# Mutating a minibinder against methylaspartate mutase

The binder covers a helix and its neighboring strand and loops on methylaspartate mutase from Actinomycetes. The helix presents tryptophan, tyrosine and aliphatic side chains, with two glutamates at one end. The binder is a 70-residue helical miniprotein.

Target, possibly one domain of the enzyme: MKRLVLLSSVSSDAHTWNLVYLQLLIEELGHDVVNLGACVPDGLLVESALRHGPDLVVLSTVNGHGYGDGKRVITALRAQQALRNTPVVIGGKLGVAGPLEPERVDELRAAGFDAVFGTDAGAEELRRFIGDLVPTSAGGELVT

Starting binder: SRTEREFIKFAREEVGFTPAEVAKLMRRLWERAGGDQAKYERLLRRFMKVHRRMVAWLNGGFGEYPRENN

In silico complex, binder last:
């Protein structure tokens, strides 16, 4: 079942390797990727999500500012009616000193993220999340 | 192998990784390849290609990001 995944960093994060690694992972699973790259302004992310209509938006940031940046970004995405039900996840090194506290993870989920992968195990968690996505009419999961 | 040496140079010089970071990334890609040398080298080459395309876009300013068709 082929899906379209929008993959992006946040405006404060210039790291590139995490995005490339995730693109290779998602492509290996058989999906198409639109990769916006590093240092993505919120407006560009929102515009791209509206334009492409992805089945999933994946944010990756490894600079330790993922809580604040994540809250800002998810708020901008969920303000768009067309994106209200689009799955959105965030992963990577989200905290400066290590994983985010559970209360902050809960706040990110409450703000609109469908999953938060705040550990170095995020690539495998993403793989499982994509495998569990509810089928769409175009790419629906067939029961055998 | 020749592809592995090329990747190490790329990661050190173009990405800016320390030797430890290079080794960690290569180990992850090897595990992803499931012990298949040909698949591993394909992943190394694909990684370099995608990364170079992304960096070229960033260095050329904020035009439309080139879309990658699989």
């Amino acid at each position: 079942m082929k899906r379209l995944v929008l993959l992006s960093s946040v405006s404060s994060d210039a790291h590139t390797w995490n995005l490339v690694y995730l693109q290779l992972l998602i492509e290996e699973l058989g999906h198409d990727v639109v990769n916006l790259g590093a240092c993505v302004p919120d407006g560009l992310l929102v515009e791209s999500a509206l334009r492409h209509g992805p089945d999933l938006v994946v944010l990756s940031t490894v600079n330790g500012h993922g809580y604040g940046d994540g809250k800002r970004v998810i708020t901008a995405l969920r303000a768009q009616q067309a994106l209200r039900n689009t799955p959105v996840v965030i992963g990577g090194k989200l905290g400066v000193a290590g994983p985010l506290e559970p209360e902050r993870v809960d706040e990110l989920r409450a703000a609109g993220f469908d999953a938060v992968f705040g550990t170095d195990a995020g690539a495998e968690e993403l793989r499982r999340f994509i495998g569990d996505l509810v089928p769409t009419s175009a790419g629906g999961e067939l029961v055998t | 192998s020749r592809t592995e040496r090329e990747f190490i140079k790329f990661a050190r010089e173009e990405v800016g990784f320390t030797p430890a970071e290079v080794a960690k990334l290569m180990r992850r890609l090897w595990e992803r390849a499931g012990g298949d040398q040909a698949k591993y080298e394909r992943l190394l080459r694909r990684f370099m290609k995608v990364h170079r395309r992304m960096v070229a876009w960033l260095n050329g300013g904020f035009g439309e990001y080139p879309r990658e068709n699989n």

All structures and binding effects here come from evaluating computer-built complexes, and none is measured. Each round mutates the incumbent, the best design so far.

## Round 1: H51Y

Binder His51, in helix 3, hydrogen-bonds to target Thr16 and touches Val20. With the incumbent as the baseline, H51Y leaves predicted affinity about the same and is not kept. Tyr51 loses the hydrogen bond but adds contact with target Trp17, perhaps an even trade.

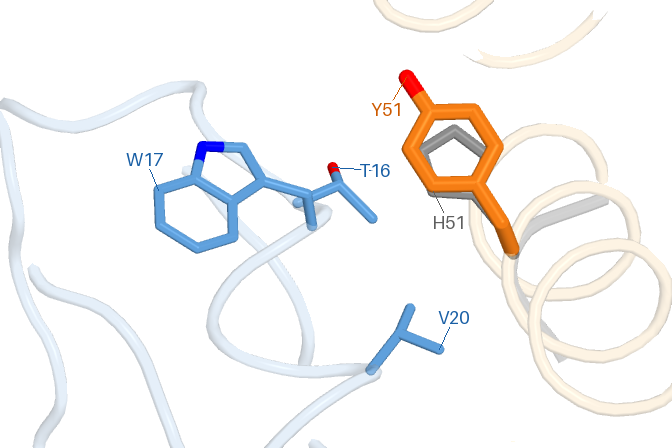
H51Y beside target Thr16, Trp17 and Val20, with the old side chain gray, the new one orange and target residues blue. In every panel, a dashed line is a polar contact in that particular model; only those that persist from model to model count as bonds in the text.

## Round 2: E68Y

Binder Glu68, in the C-terminal loop, only grazes target Gln23 and Glu27. Our model estimates that E68Y hardly changes binding, so Glu68 stays. Tyr68 reaches target Leu4 and Asp32, contacts that apparently add little.

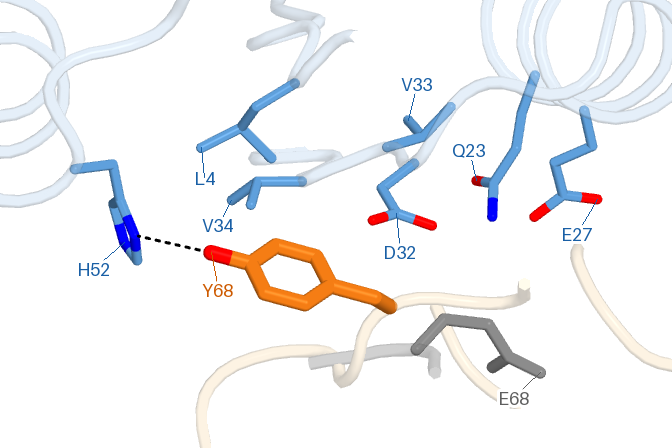
E68Y with target residues including Leu4, Gln23, Glu27 and Asp32.

## Round 3: F17R/E68Q

Binder Phe17, in a loop, rests against target Trp17, while binder Glu68 lies at the rim. The F17R/E68Q variant is predicted to be a far weaker binder than the incumbent and is dropped. It cannot be placed reliably on the target. Replacing a nonpolar contact with a charge is a plausible cause, but the two mutations are not separated.

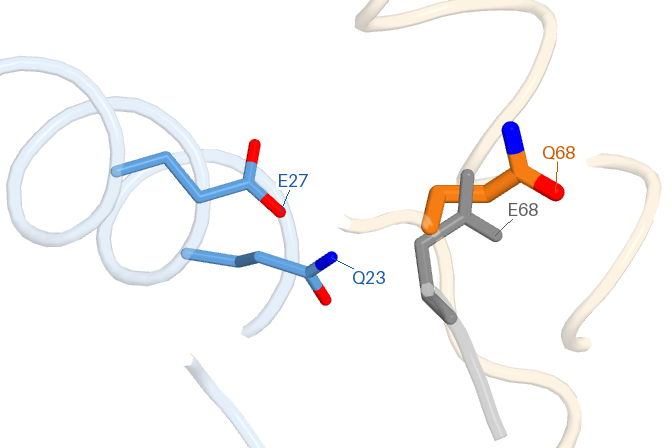
E68Q near target Gln23 and Glu27, with the variant laid onto the earlier design's pose.

## Round 4: V50H/H51V

Binder Val50 and His51 both meet target Val20 from helix 3, and His51 also bonds to target Thr16. With V50H/H51V, the modelled complex seems far more loosely bound, and the incumbent stands. No dependable pose emerges. The pair may misplace bulk and polarity around target Val20.

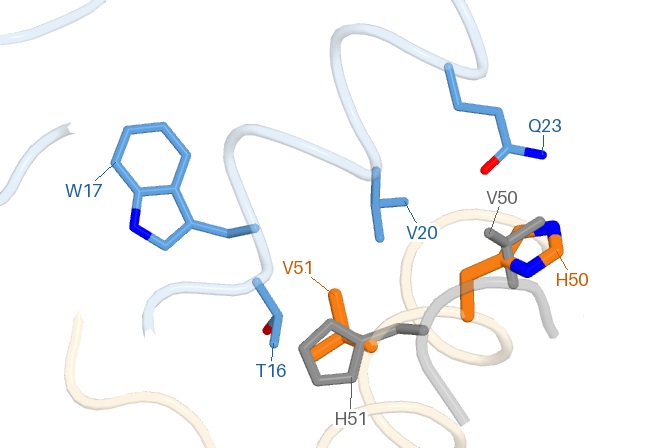
V50H/H51V with target Thr16, Trp17, Val20 and Gln23.

## Round 5: R46K

Binder Arg46, in helix 3, lies against target Leu24 and forms a salt bridge with Glu27. Relative to the incumbent, R46K lowers predicted affinity and is set aside. Lys46 keeps both interactions, so the contacts do not explain the loss.

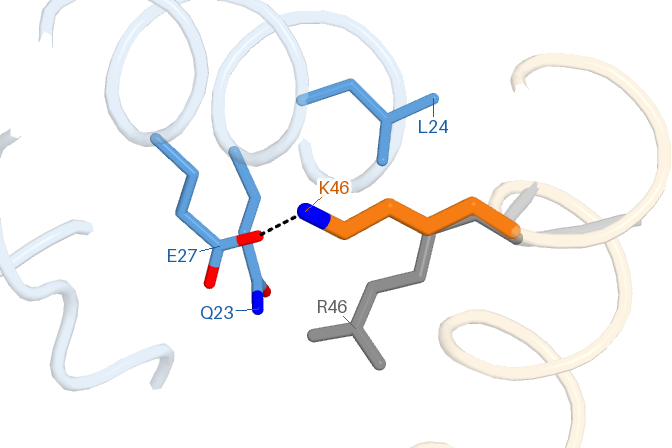
R46K with target Gln23, Leu24 and Glu27.

## Round 6: F62R

Binder Phe62, in the loop after helix 3, has no consistent target contact. Our model estimates that F62R boosts binding, and this variant becomes the incumbent.

Arg62 hydrogen-bonds to the backbone of target Leu36, Ala38 and Cys39 and touches Leu44. Binder Leu58 also meets target Gly37. Arginine can donate hydrogen bonds to several backbone carbonyls at once, which phenylalanine cannot, and this probably anchors the loop.

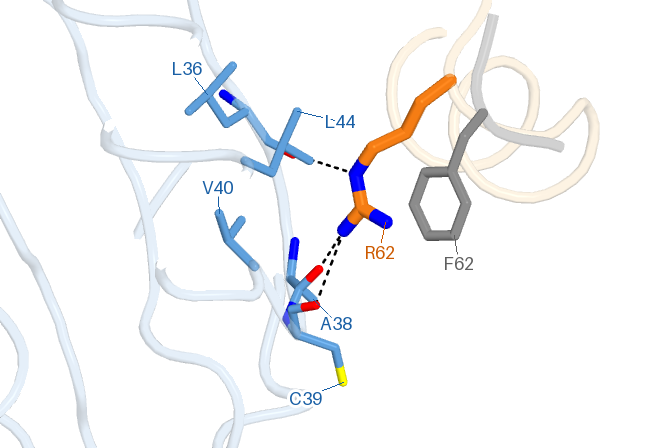
F62R with target Leu36, Ala38, Cys39 and Leu44, the old binder laid onto the new pose.

## Round 7: F17M/K39H

Binder Phe17 touches target Trp17, and binder Lys39, in helix 3, forms a salt bridge with target Glu28. The F17M/K39H variant, set against the incumbent, is a stronger binder in the prediction, and both mutations carry forward.

Met17 stays on target Trp17, now joined by binder Val15 and Glu21. His39 hydrogen-bonds to target Glu28, which gains contact with binder Leu43 but loses a salt bridge to binder Arg32. This round alone cannot divide the credit.

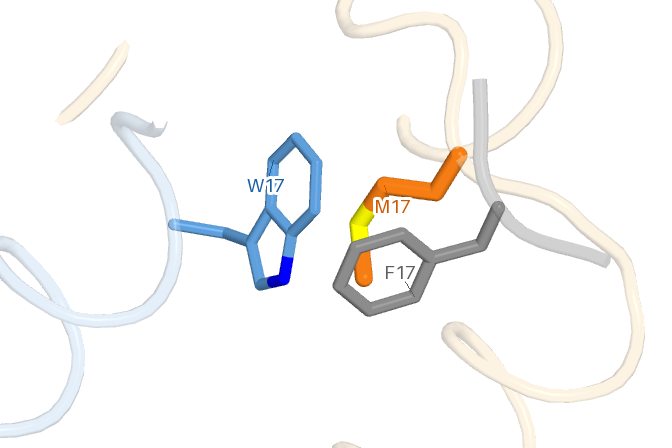
F17M beside target Trp17.

## Round 8: R46I

Binder Arg46 still spans target Leu24 and Glu27. With R46I, the computed complex seems much more loosely bound, so arginine stays. Ile46 retains the Leu24 contact but loses the salt bridge, and binder Leu43 leaves target Glu28. Since lysine keeps the bridge and also falls short, shape may matter: a short, β-branched side chain could fit poorly here.

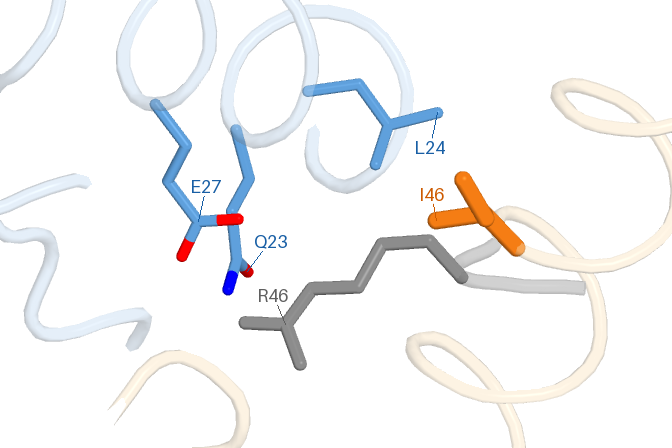
R46I with target Gln23, Leu24 and Glu27.

## Round 9: R46M/R67M

Binder Arg46 pairs with target Glu27, and binder Arg67, in the terminal loop, hydrogen-bonds to target His52. Our model estimates that R46M/R67M diminishes binding, and neither mutation is kept.

Met46 touches target Leu24, Met67 moves to target Asp32, and several other contacts rearrange. Both arginines' polar interactions are gone, and either loss could contribute.

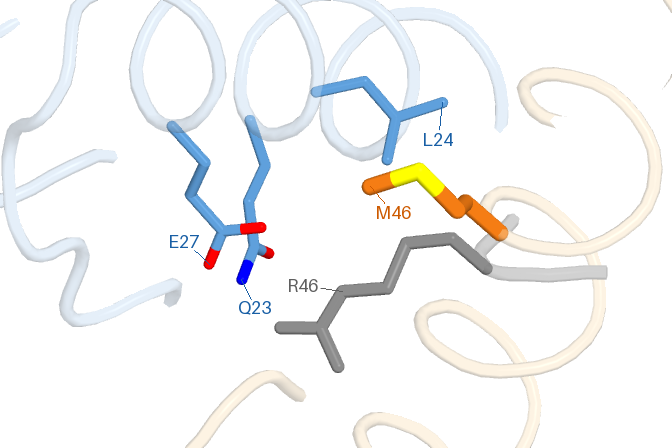
R46M with target Gln23, Leu24 and Glu27.

## Round 10: L29E/N69D

Binder Leu29, in helix 2, sits against target Tyr21, while binder Asn69 in the tail has no regular partner. The L29E/N69D variant is predicted to bind more weakly than the incumbent and is discarded.

Glu29 still meets target Tyr21, and Asp69 remains unengaged. Partly burying a carboxylate against an aromatic ring is the likelier cost, though that mutation is not tested alone.

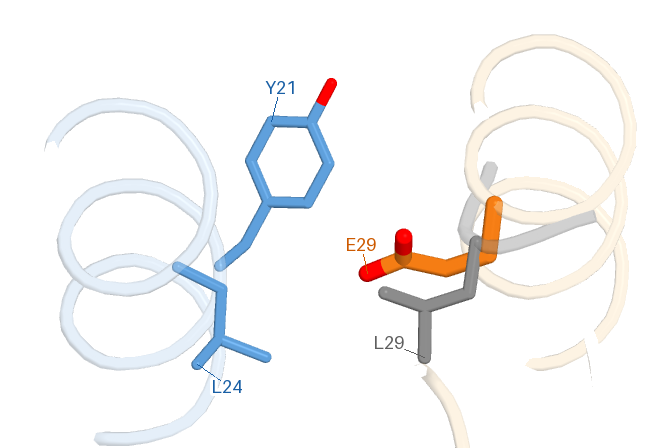
L29E with target Tyr21 and Leu24.

## Round 11: M54R

Binder Met54, in helix 3, nestles among target Thr16, Val20 and Gly37. With M54R, the modelled complex seems far more loosely bound, and methionine is retained.

Arg54 gives up those contacts for target Asn35, and binder His51 loses its hold on target Thr16. The site appears to suit a flexible nonpolar side chain better than a longer, charged one.

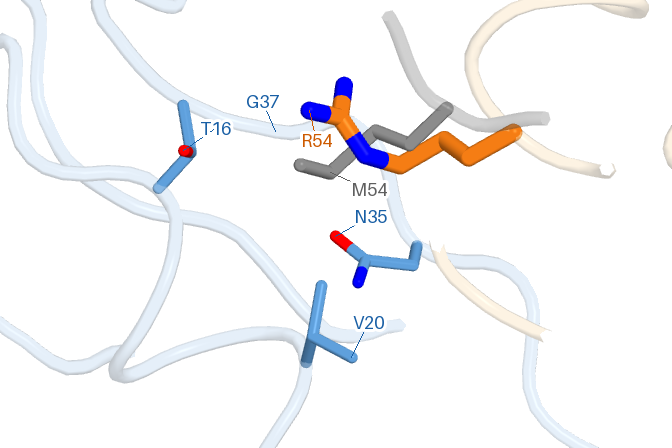
M54R with target Thr16, Val20, Asn35 and Gly37.

## Round 12: M17F

Binder Met17 lies on target Trp17, and M17F restores the starting residue. With the incumbent as the baseline, this lowers predicted affinity, so Met17 stays.

Phe17 still touches target Trp17, but binder Val15 and Glu21 no longer do, and binder Leu25 leaves target Tyr21. This isolates a benefit of methionine, whose flexibility may let its neighbors settle closer.

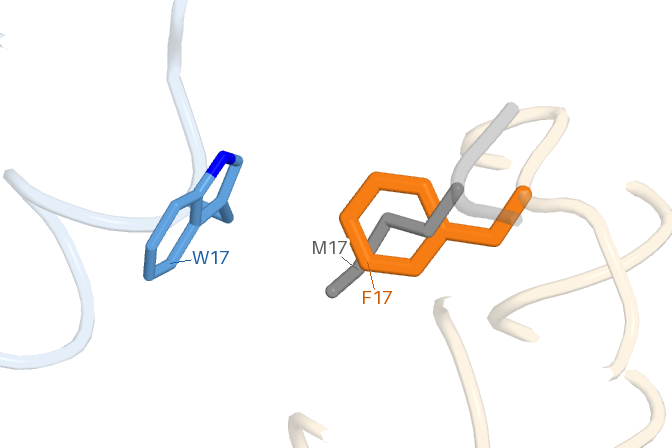
M17F beside target Trp17.

## Round 13: R32L

Binder Arg32, in helix 2, touches target Leu25 and lies near target Arg127. Our model estimates that R32L strengthens binding, making it the new incumbent.

Leu32 contacts target Leu24, Leu25 and Glu28, and binder Leu43 also reaches target Leu24. The gain probably combines broader hydrophobic packing with relief of the repulsion between two arginines.

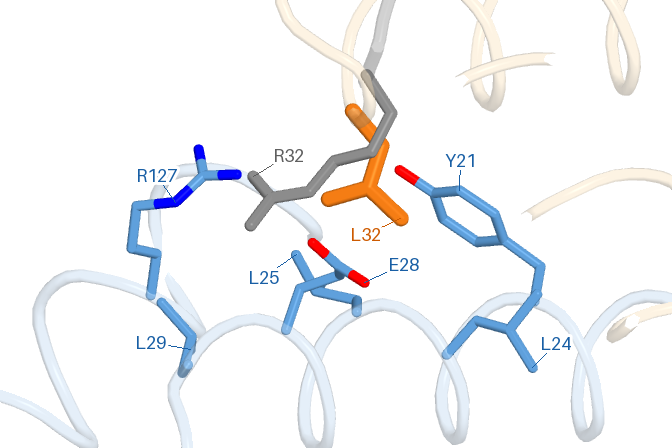
R32L with target residues including Leu24, Leu25, Glu28 and Arg127.

## Round 14: E21Q/Y65W

Binder Glu21, in helix 2, contacts target Trp17, and binder Tyr65, in the terminal loop, rests on target Val34. With E21Q/Y65W, the predicted complex seems about as tightly bound, and the incumbent is unchanged.

Gln21 only brushes target Trp17, while Trp65 shifts to target Pro41 and Leu44. The effects may both be small, or they may cancel.

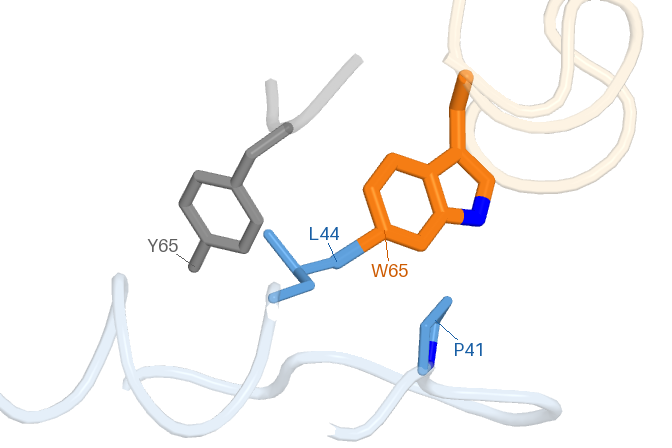
Y65W with target Pro41 and Leu44, the old binder laid onto the new pose.

## Round 15: R28M/L58M

Binder Arg28, in helix 2, leans on target Tyr21, and binder Leu58, in helix 3, scarcely reaches target Leu36 and Ala38. Against the incumbent, R28M/L58M raises predicted affinity, and both mutations are adopted.

Met28 spans target Trp17 and Tyr21, while Met58 covers target Gly37 and Ala38. Nearby contacts shift, with binder Leu25 replacing Val15 and Glu21 on target Trp17. Better nonpolar packing at either site could account for the result.

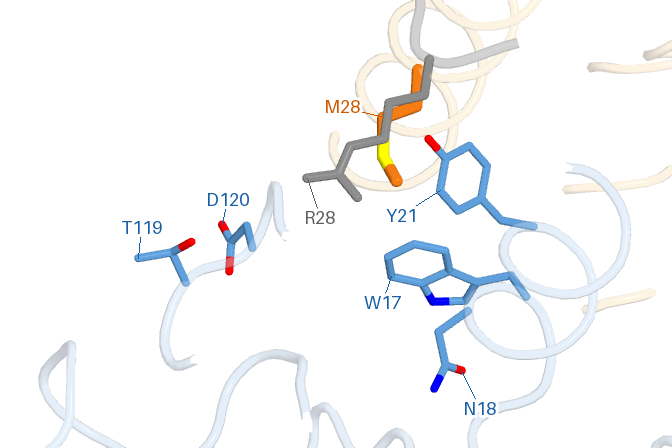
R28M with target residues including Trp17, Tyr21 and Asp120.

## Round 16: R46Q

Binder Arg46 continues to contact target Leu24 and pair with Glu27. The R46Q variant is predicted to be roughly equivalent to the incumbent, which keeps its place.

Gln46 touches target Leu24 without a salt bridge, so the bridge looks dispensable, at least in this background. Lysine keeps it and fares worse, so charge alone cannot explain this position. Arginine and glutamine share an unbranched stem and a flat polar tip, which may be what fits.

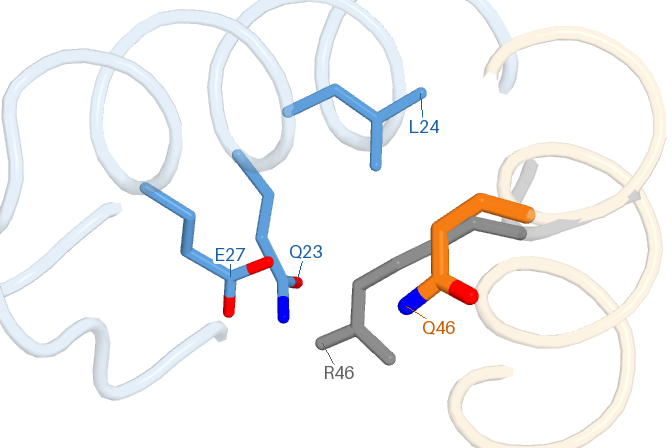
R46Q with target Gln23, Leu24 and Glu27.

## The resulting design: F17M/R28M/R32L/K39H/L58M/F62R

The round 15 variant is the best overall. It is predicted to bind far better than the start, and its interface is modelled with confidence.

Sequence: SRTEREFIKFAREEVGMTPAEVAKLMRMLWELAGGDQAHYERLLRRFMKVHRRMVAWMNGGRGEYPRENN

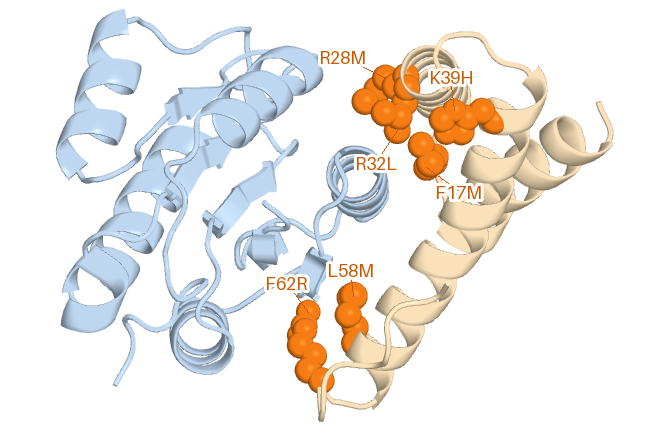
The whole final complex, with the target pale blue, the binder pale orange and side chains that differ from the start as orange spheres.

## What this target wants from a binder

The predictions favor nonpolar cover along the target helix. Binder Met17, Leu25, Met28 and Leu29 gather around target Trp17 and Tyr21, with methionine preferred to phenylalanine at position 17. Binder Leu32 covers target Leu24 and Leu25. Binder Phe47, never varied here, joins Val50, His51 and Met54 around target Val20.

Around this core, the favored design places hydrogen bonds: binder Arg62 to the target backbone at Leu36 and Ala38, binder Tyr65 to the backbone of the target strand, and binder His39 to target Glu28. Of these, only Arg62 has its benefit isolated. Binder Met58 adds packing on the target loop, and binder position 46 does best with arginine or glutamine.

The predictions disfavor arginine at binder positions 32 and 54, and lysine or isoleucine at 46. Paired mutations suggest, less firmly, avoiding arginine at 17, glutamate at 29, methionine at both 46 and 67, and an exchange of the residues at 50 and 51.